The binder covered a patch of helices and loops on an AsnC family transcriptional regulator from Chloroflexota, a surface mixing hydrophobic, polar and charged side chains. The target sequence may represent one domain of the protein.

Target: MIHTTPKLSSFGNCTRSLQMPTKAFILIEVQVGRANQVAGSLRLLPEVSSAEVVTGTFDIIASIEVSNMAAMADLVTSQMQSIRGVIKTITCVTAG

Starting nanobody: EVQLVESGGGLVQAGGSLRLSCVASGITLSGNFLAWYRQPPGNERDWVATIDDSGTYYADSVKGRFTVSRDNAKNTLYLQMNSLEPEDTATYYCWDGNNKIWGQGTLVTVSS

Computed backbone of the complex, before any changes:
């Protein structure tokens, strides 16, 4: 009569007990004509929750969540800045 | 069923080497954005390495020691890990960005 799997899965409670994730917005300047392609490449990254093509001084605003500041530096310098068409990035870590 | 399955983890002494495999079923890996992540005990999942159609990329902490590659014929992503250090201890996960899917993970323990 029992079909229950006694699987109360743990949902990565480690993240809540030891470290809080770091959220940031990355302002991205891209080569002319590359905004949509770069935004698409950013969205392939699991840390990127959104990437929006915008008007203004920068071409894309990406929202990201990483485990700590060292992970943020790795993501930005090694993955985001390496995307073909990216000229520069500015990292805006959330204040609140 | 669509899934990614990692294997090759285990216990190794510092300075040793391991090769991890991530085999896909129900999807093809060819041409996709593929990455390795790791979750150290008590911490969140961190990026390790990426392979896509433009090349390979590595986190600073693993450059020169780890190599990501893929074998399209075997539908498999690899991570060669050399010169392992205790801080490399983690559960390693593969990620396919095109299909938005994670593997189950394989545990690597590096003892000093």
């Amino acid at each position: 009569m029992i079909h229950t799997t006694p699987k109360l899965s743990s949902f990565g409670n480690c993240t809540r007990s030891l470290q809080m994730p770091t959220k940031a917005f990355i302002l991205i300047e891209v080569q002319v004509g590359r905004a949509n392609q770069v935004a698409g490449s950013l969205r392939l990254l699991p840390e990127v929750s959104s990437a929006e093509v915008v008007t203004g001084t920068f071409d894309i605003i990406a929202s990201i969540e990483v485990s700590n500041m060292a992970a943020m530096a790795d993501l930005v310098t090694s993955q985001m800045q390496s995307i073909r068409g990216v000229i520069k990035t500015i990292t805006c870590v959330t204040a609140g | 069923e669509v899934q990614l399955v990692e294997s090759g983890g285990g216990l190794v002494q510092a300075g040793g080497s391991l090769r991890l495999s991530c085999v896909a079923s129900g999807i093809t890996l060819s041409g996709n954005f593929l990455a390795w992540y790791r979750q150290p005990p008590g911490n969140e999942r961190d990026w390790v390495a990426t392979i896509d159609d433009s090349g390979t990329y590595y986190a600073d902490s693993v450059k020169g020691r780890f190599t990501v590659s893929r074998d399209n014929a075997k539908n498999t992503l690899y991570l060669q890990m050399n010169s392992l250090e205790p801080e490399d201890t983690a559960t390693y996960y593969c990620w396919d960005g095109n299909n938005k899917i994670w593997g189950q993970g394989t545990l690597v323990t590096v003892s000093s």

Numbering runs sequentially along each chain and follows no antibody scheme. All structures and effects on binding were computed, and none was measured in an experiment.

## F33V and W95M

In the starting design, the binder's F33 (CDR1) rested against the target's L44 and L45. W95 (CDR3) lay on target P46 and hydrogen-bonded to the L44 backbone. Replacing both was predicted to impair binding severely, and the starting design was kept. No reliable pose emerged, perhaps because both side chains shrank and methionine cannot supply tryptophan's ring NH.

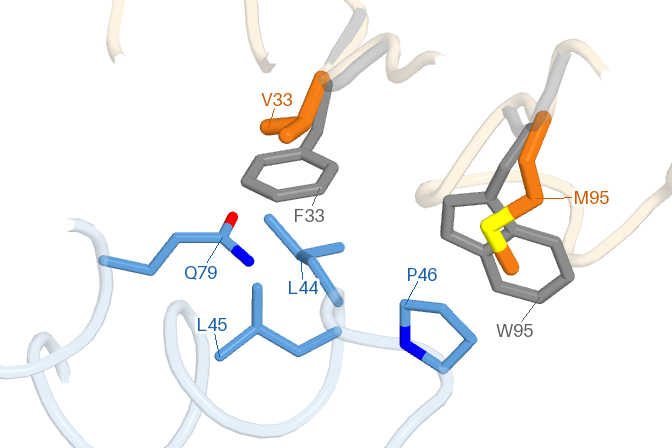
F33V and W95M near target L44, L45 and P46, with old side chains gray, new ones orange and target residues blue. Throughout, dashed lines are the polar contacts of just the one model drawn; the text counts only contacts that most of the models share.

## Y57S and G97D

The binder's Y57 (CDR2) contacted target S82, while G97 (CDR3) grazed target L44. Computed binding fell sharply, and the mutant was dropped. It had no dependable pose. Serine gave up a broad ring and aspartate put charge near a leucine, so either could have been responsible.

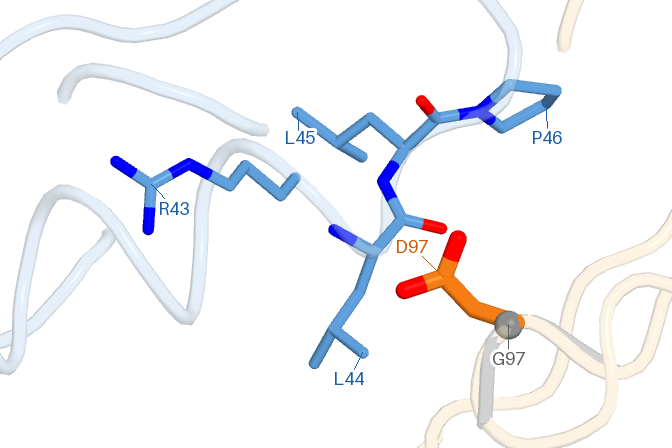
G97D with target R43 to P46.

## F33V and N98Q

Here the binder's F33, lying on target L44 and L45, was changed along with N98 (CDR3), which brushed L44. Predicted binding stayed about level, so neither mutation was kept. The pose shifted, V33 reached only L44, and Q98 still just brushed it. Since valine was tolerated here, W95M became the likelier culprit in the first mutant.

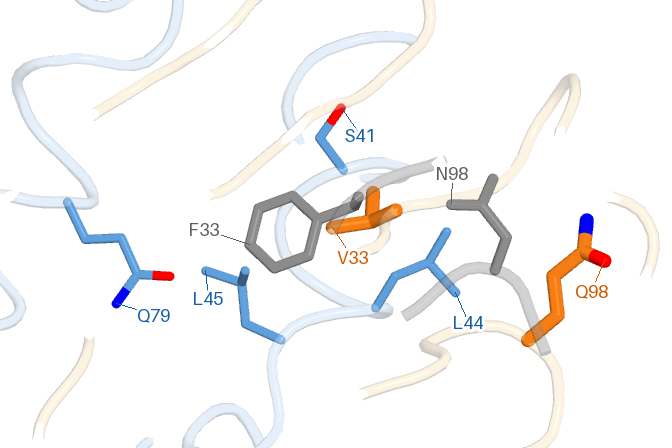
F33V and N98Q with target S41, L44, L45 and Q79.

## F33M and Y57F

The binder's F33 ring covered target L44 and L45, and its Y57 ring met S82. This mutant was predicted to bind more tightly and became the best design so far. M33 and F57 kept the same partners, so the contacts did not explain the gain. Flexible methionine may have fitted the leucines better, or position 57 may have benefited from losing its hydroxyl.

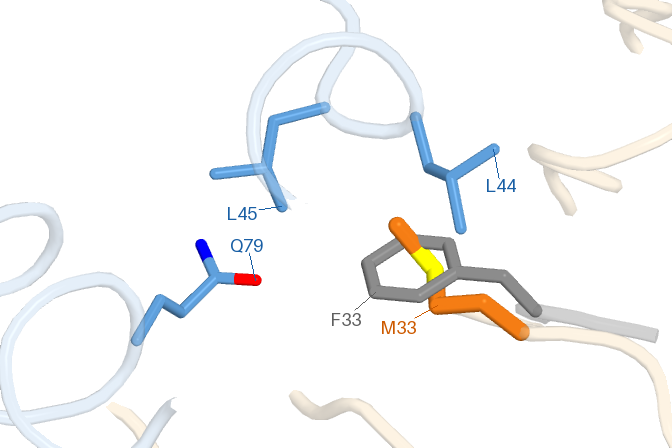
F33M with target L44, L45 and Q79.

## T50E, W95F and N98Y

The binder's T50 (CDR2) hydrogen-bonded to target Q79, W95 engaged L44 and P46, and N98 skimmed L44. The mutant was a far poorer predicted binder and was discarded. No credible complex formed. Phenylalanine is aromatic but cannot donate a hydrogen bond to the L44 backbone, one plausible cause among three changes.

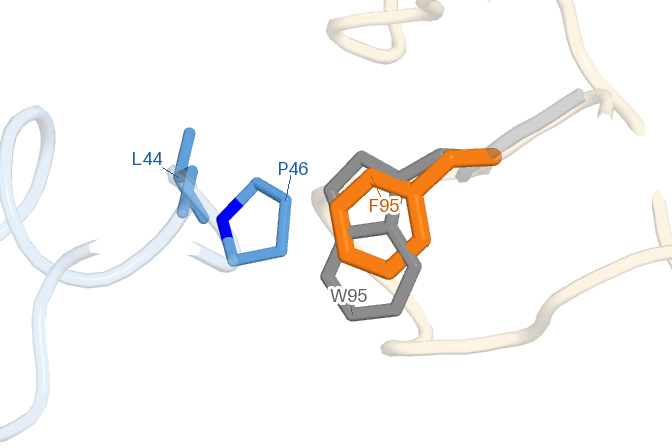
W95F with target L44 and P46.

## N98Q

The binder's N98, in marginal contact with target L44, was now changed alone. Computed binding went up, and the mutation was carried forward. Q98 packed against L44, probably because its extra methylene gave it the reach. It had brought no net gain alongside V33 and Y57, so its value may have depended on the surrounding residues.

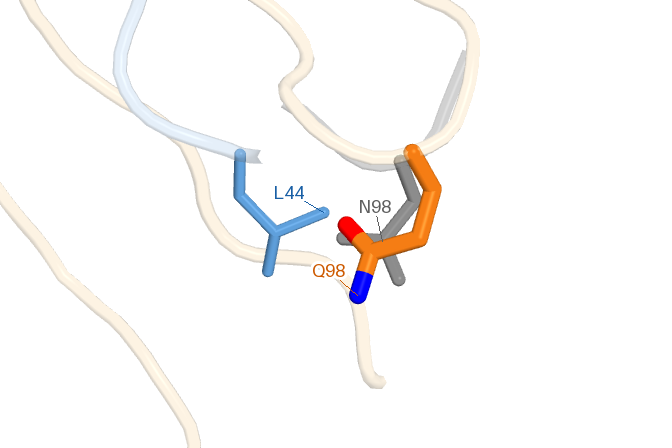
N98Q with target L44.

## S54K, Y58Q and G97R

In CDR2, the binder's S54 had no consistent partner and Y58 lightly touched target S78, while G97 grazed L44. These mutations were predicted to impair binding greatly and were not kept. The pose became uncertain. Arginine may have crowded the L44 region, though the CDR2 changes could also have contributed.

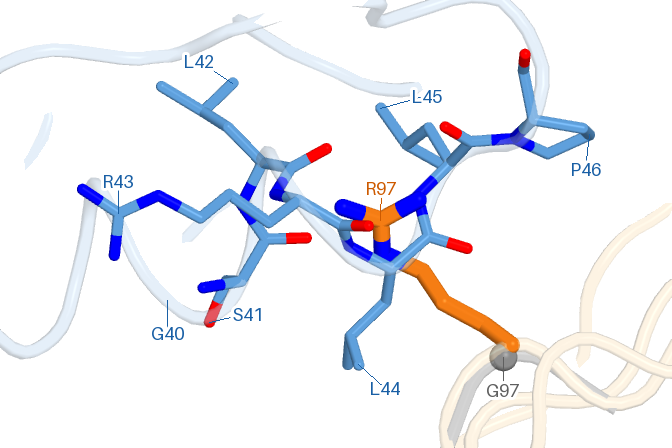
G97R with target G40 to P46.

## A59H, W95L and G97W

The binder's A59 (CDR2) just reached target D74, W95 held L44 and P46, and G97 sat at the edge of L44. Computed binding dropped steeply, leaving the best design so far unchanged. No trustworthy pose was found, suggesting that a tryptophan at 97 could not stand in for the one at 95.

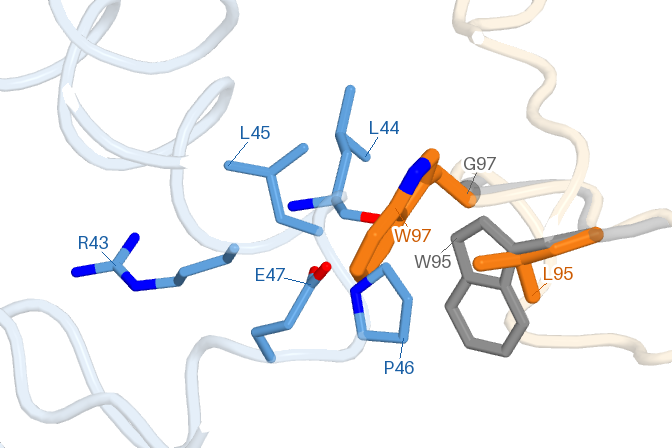
G97W and W95L with target R43 to E47.

## T50I, F57N and G97D

The binder's T50 bonded to target Q79, F57 leaned on S82, and G97 brushed L44. The mutant was predicted to bind much more weakly and was set aside. Its placement was unresolved. Isoleucine could not keep the Q79 bond and asparagine offered less packing surface, but G97D had also appeared in an earlier large loss.

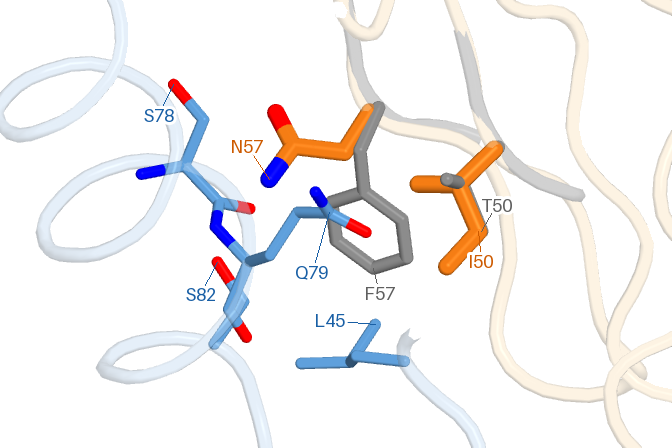
F57N and T50I with target S78, Q79 and S82.

## T50R and S54D

The binder's T50 hydrogen-bonded to target Q79, whereas S54 lacked a steady contact. The pair was predicted to improve binding and gave the new best design so far. R50 bonded to both Q79 and S82, and D54 packed against target R84 and formed a salt bridge with it. Arginine's reach and aspartate's complementary charge could each have helped.

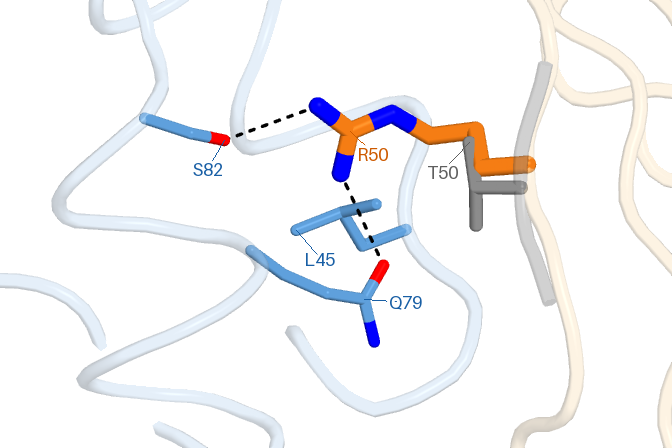
T50R with target L45, Q79 and S82.

## R50M, F57Y and G97R

The binder's R50 bonded to target Q79 and S82, F57 rested on S82, and G97 skimmed L44. Computed binding went far down, and the mutant was rejected. It docked differently, with M50 and Y57 on target I87 and K88. R97 bonded to the backbone of target G56 and T57 and formed a salt bridge with target D59. These contacts apparently did not make up for leaving the original site.

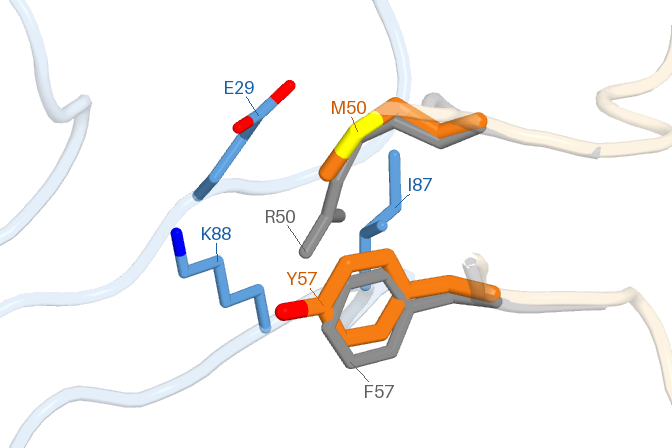
R50M and F57Y with target E29, I87 and K88.

## M33Q

The binder's M33 lay across target L44 and L45. Glutamine left predicted binding essentially unchanged, and methionine was retained. Q33 packed against L44 only. As with V33, losing L45 seemed to cost little, suggesting a fairly permissive position.

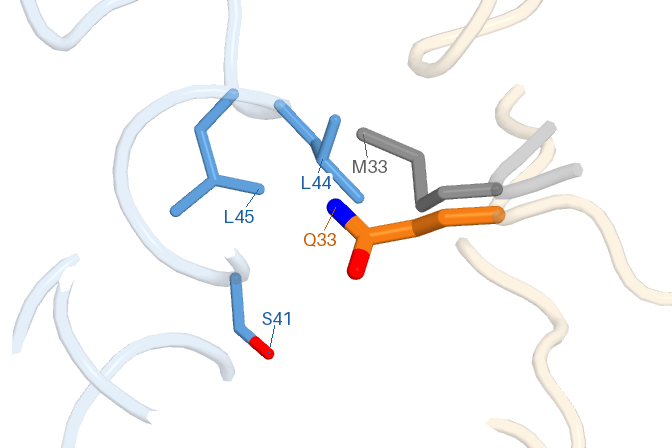
M33Q with target S41, L44 and L45.

## R50Y, W95I and G97M

The binder's R50 reached target Q79 and S82, W95 engaged L44 and P46, and G97 grazed L44. A much poorer predicted binder resulted, and it was not pursued. No convincing pose remained. Isoleucine lacked tryptophan's flat face and hydrogen-bond donor, although the other mutations may have added to the loss.

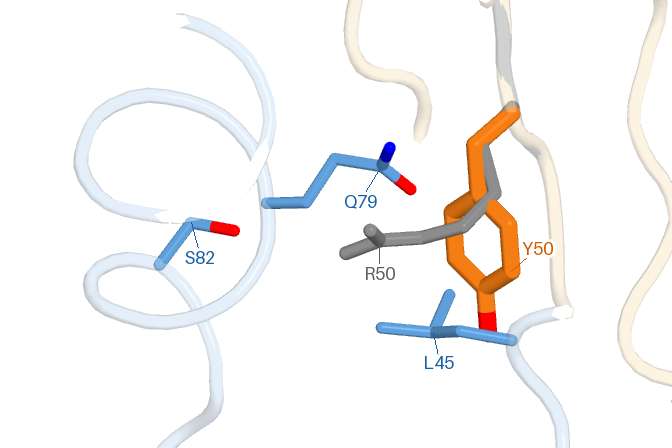
R50Y with target L45, Q79 and S82.

## F57Q and G97R

The binder's F57 packed against target S82, and G97 lightly touched L44. Changing both was predicted to weaken binding greatly, so neither was kept. The mutant could not be placed reliably. G97R had now accompanied three large losses with different partners, which pointed toward it without clearing F57Q.

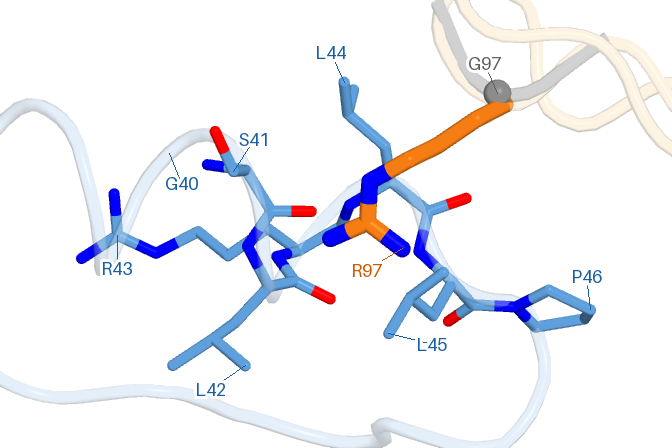
G97R with target G40 to P46.

## F57L, A59T and K100R

The binder's F57 contacted target S82, A59 scarcely met D74, and K100 (CDR3) hydrogen-bonded to the R43 backbone. This mutant was a better predicted binder and took over as the best design so far. L57 packed against both Q79 and S82, T59 gained a hydrogen bond to D74, and R100 kept the R43 bond, while R50 lost its bond to S82. Threonine's hydroxyl suited the carboxylate and leucine evidently replaced the ring adequately, but no mutation could be credited alone.

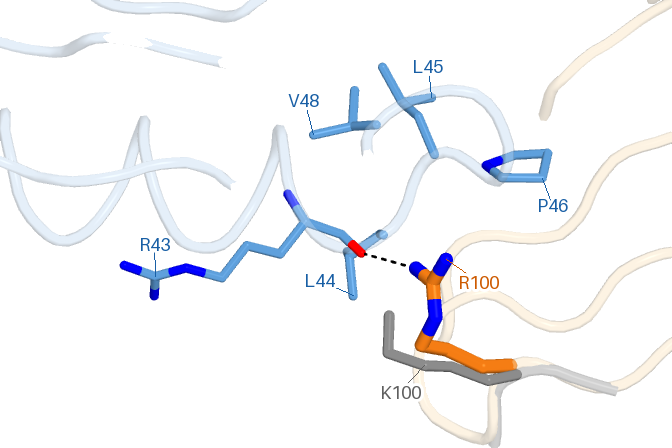
K100R with target R43 to P46 and V48.

## R50H and W95K

The binder's R50 bonded to target Q79, and W95 lay on P46 while bonding to the L44 backbone. Computed binding declined heavily, and the mutant was discarded. It yielded no reliable pose. Lysine can donate hydrogen bonds but has no ring to lay on proline, and histidine may have fitted Q79 poorly.

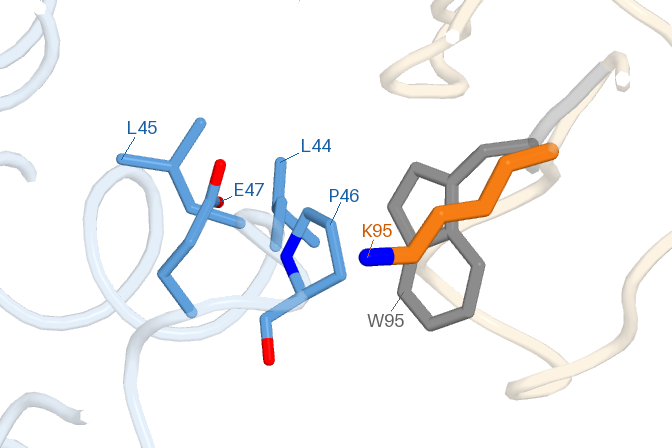
W95K with target L44 to E47.

## L57N and G97L

The binder's L57 covered target Q79 and S82, while G97 brushed L44. The mutant was predicted to bind far more weakly and was dropped. Its pose was uncertain. Asparagine removed nonpolar surface, and even a hydrophobic side chain at 97 may have been too bulky.

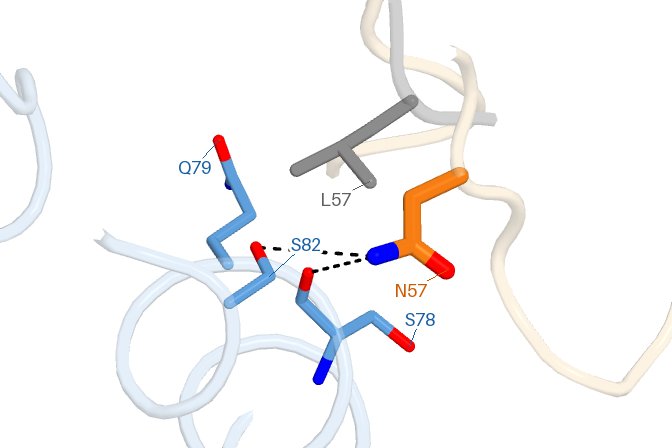
L57N with target S78, Q79 and S82.

## G97P and Q98L

The binder's G97 grazed target L44, and Q98 packed against it. These mutations were predicted to impair binding strongly and were not adopted. No dependable complex emerged. Proline may have forced CDR3 out of a conformation that glycine allowed, though Q98L was never tested alone.

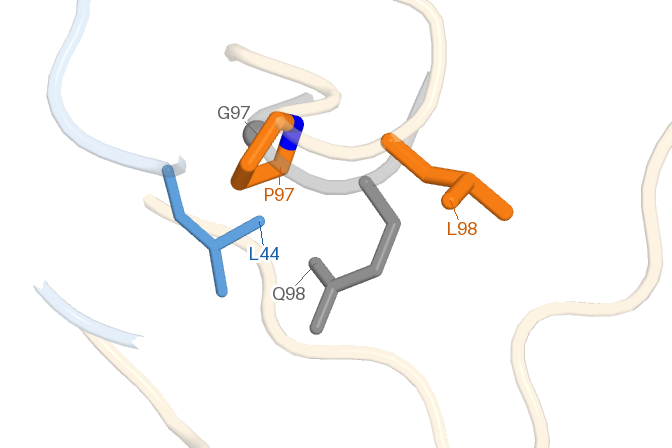
G97P and Q98L with target L44.

## The final design and its target

The best design overall carried F33M, T50R, S54D, Y57L, A59T, N98Q and K100R. It had a confidently modelled interface and was predicted to bind far more tightly than the start.

Final nanobody: EVQLVESGGGLVQAGGSLRLSCVASGITLSGNMLAWYRQPPGNERDWVARIDDDGTLYTDSVKGRFTVSRDNAKNTLYLQMNSLEPEDTATYYCWDGQNRIWGQGTLVTVSS

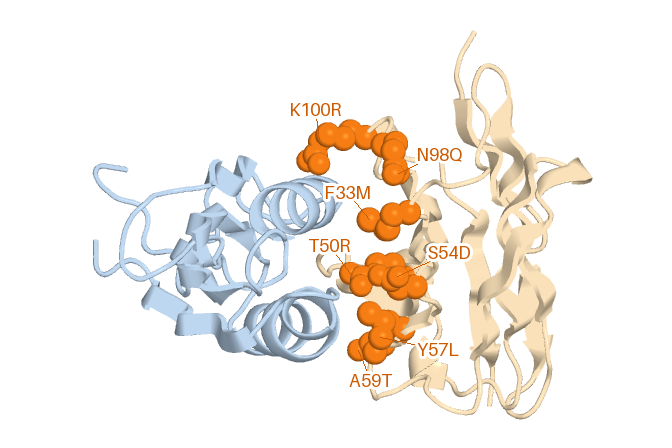
The final complex, with the target pale blue, the binder pale orange and side chains that differ from the start as orange spheres.

The predictions favored a binder spanning two patches. At target R43 to E47, they favored tryptophan at binder position 95, covering P46 and bonding to the L44 backbone, glycine at 97, glutamine at 98 against L44, and a long donor such as arginine at 100 for the R43 backbone. Position 33 carried methionine but tolerated glutamine. Framework Y37 and W102 also packed on P46, with Y37 bonding to E47, and binder E44 contacted target S67 nearby.

At target D74 to S82, they favored framework W47 for packing, a hydrogen-bonding residue at 50 for Q79, a sizeable hydrophobic side chain at 57, and a small hydroxyl-bearing one at 59 for D74. Aspartate at 54 was less certain, since its salt bridge to R84 was not among the final contacts.

Above all, the predictions argued against replacing W95 or G97. Every large loss involved at least one of them, and every mutant that changed either suffered one, although neither was mutated alone. Smaller or more polar residues at 57 (serine, asparagine, glutamine) also fared badly, but only alongside G97 mutations, so the case against them remained weaker.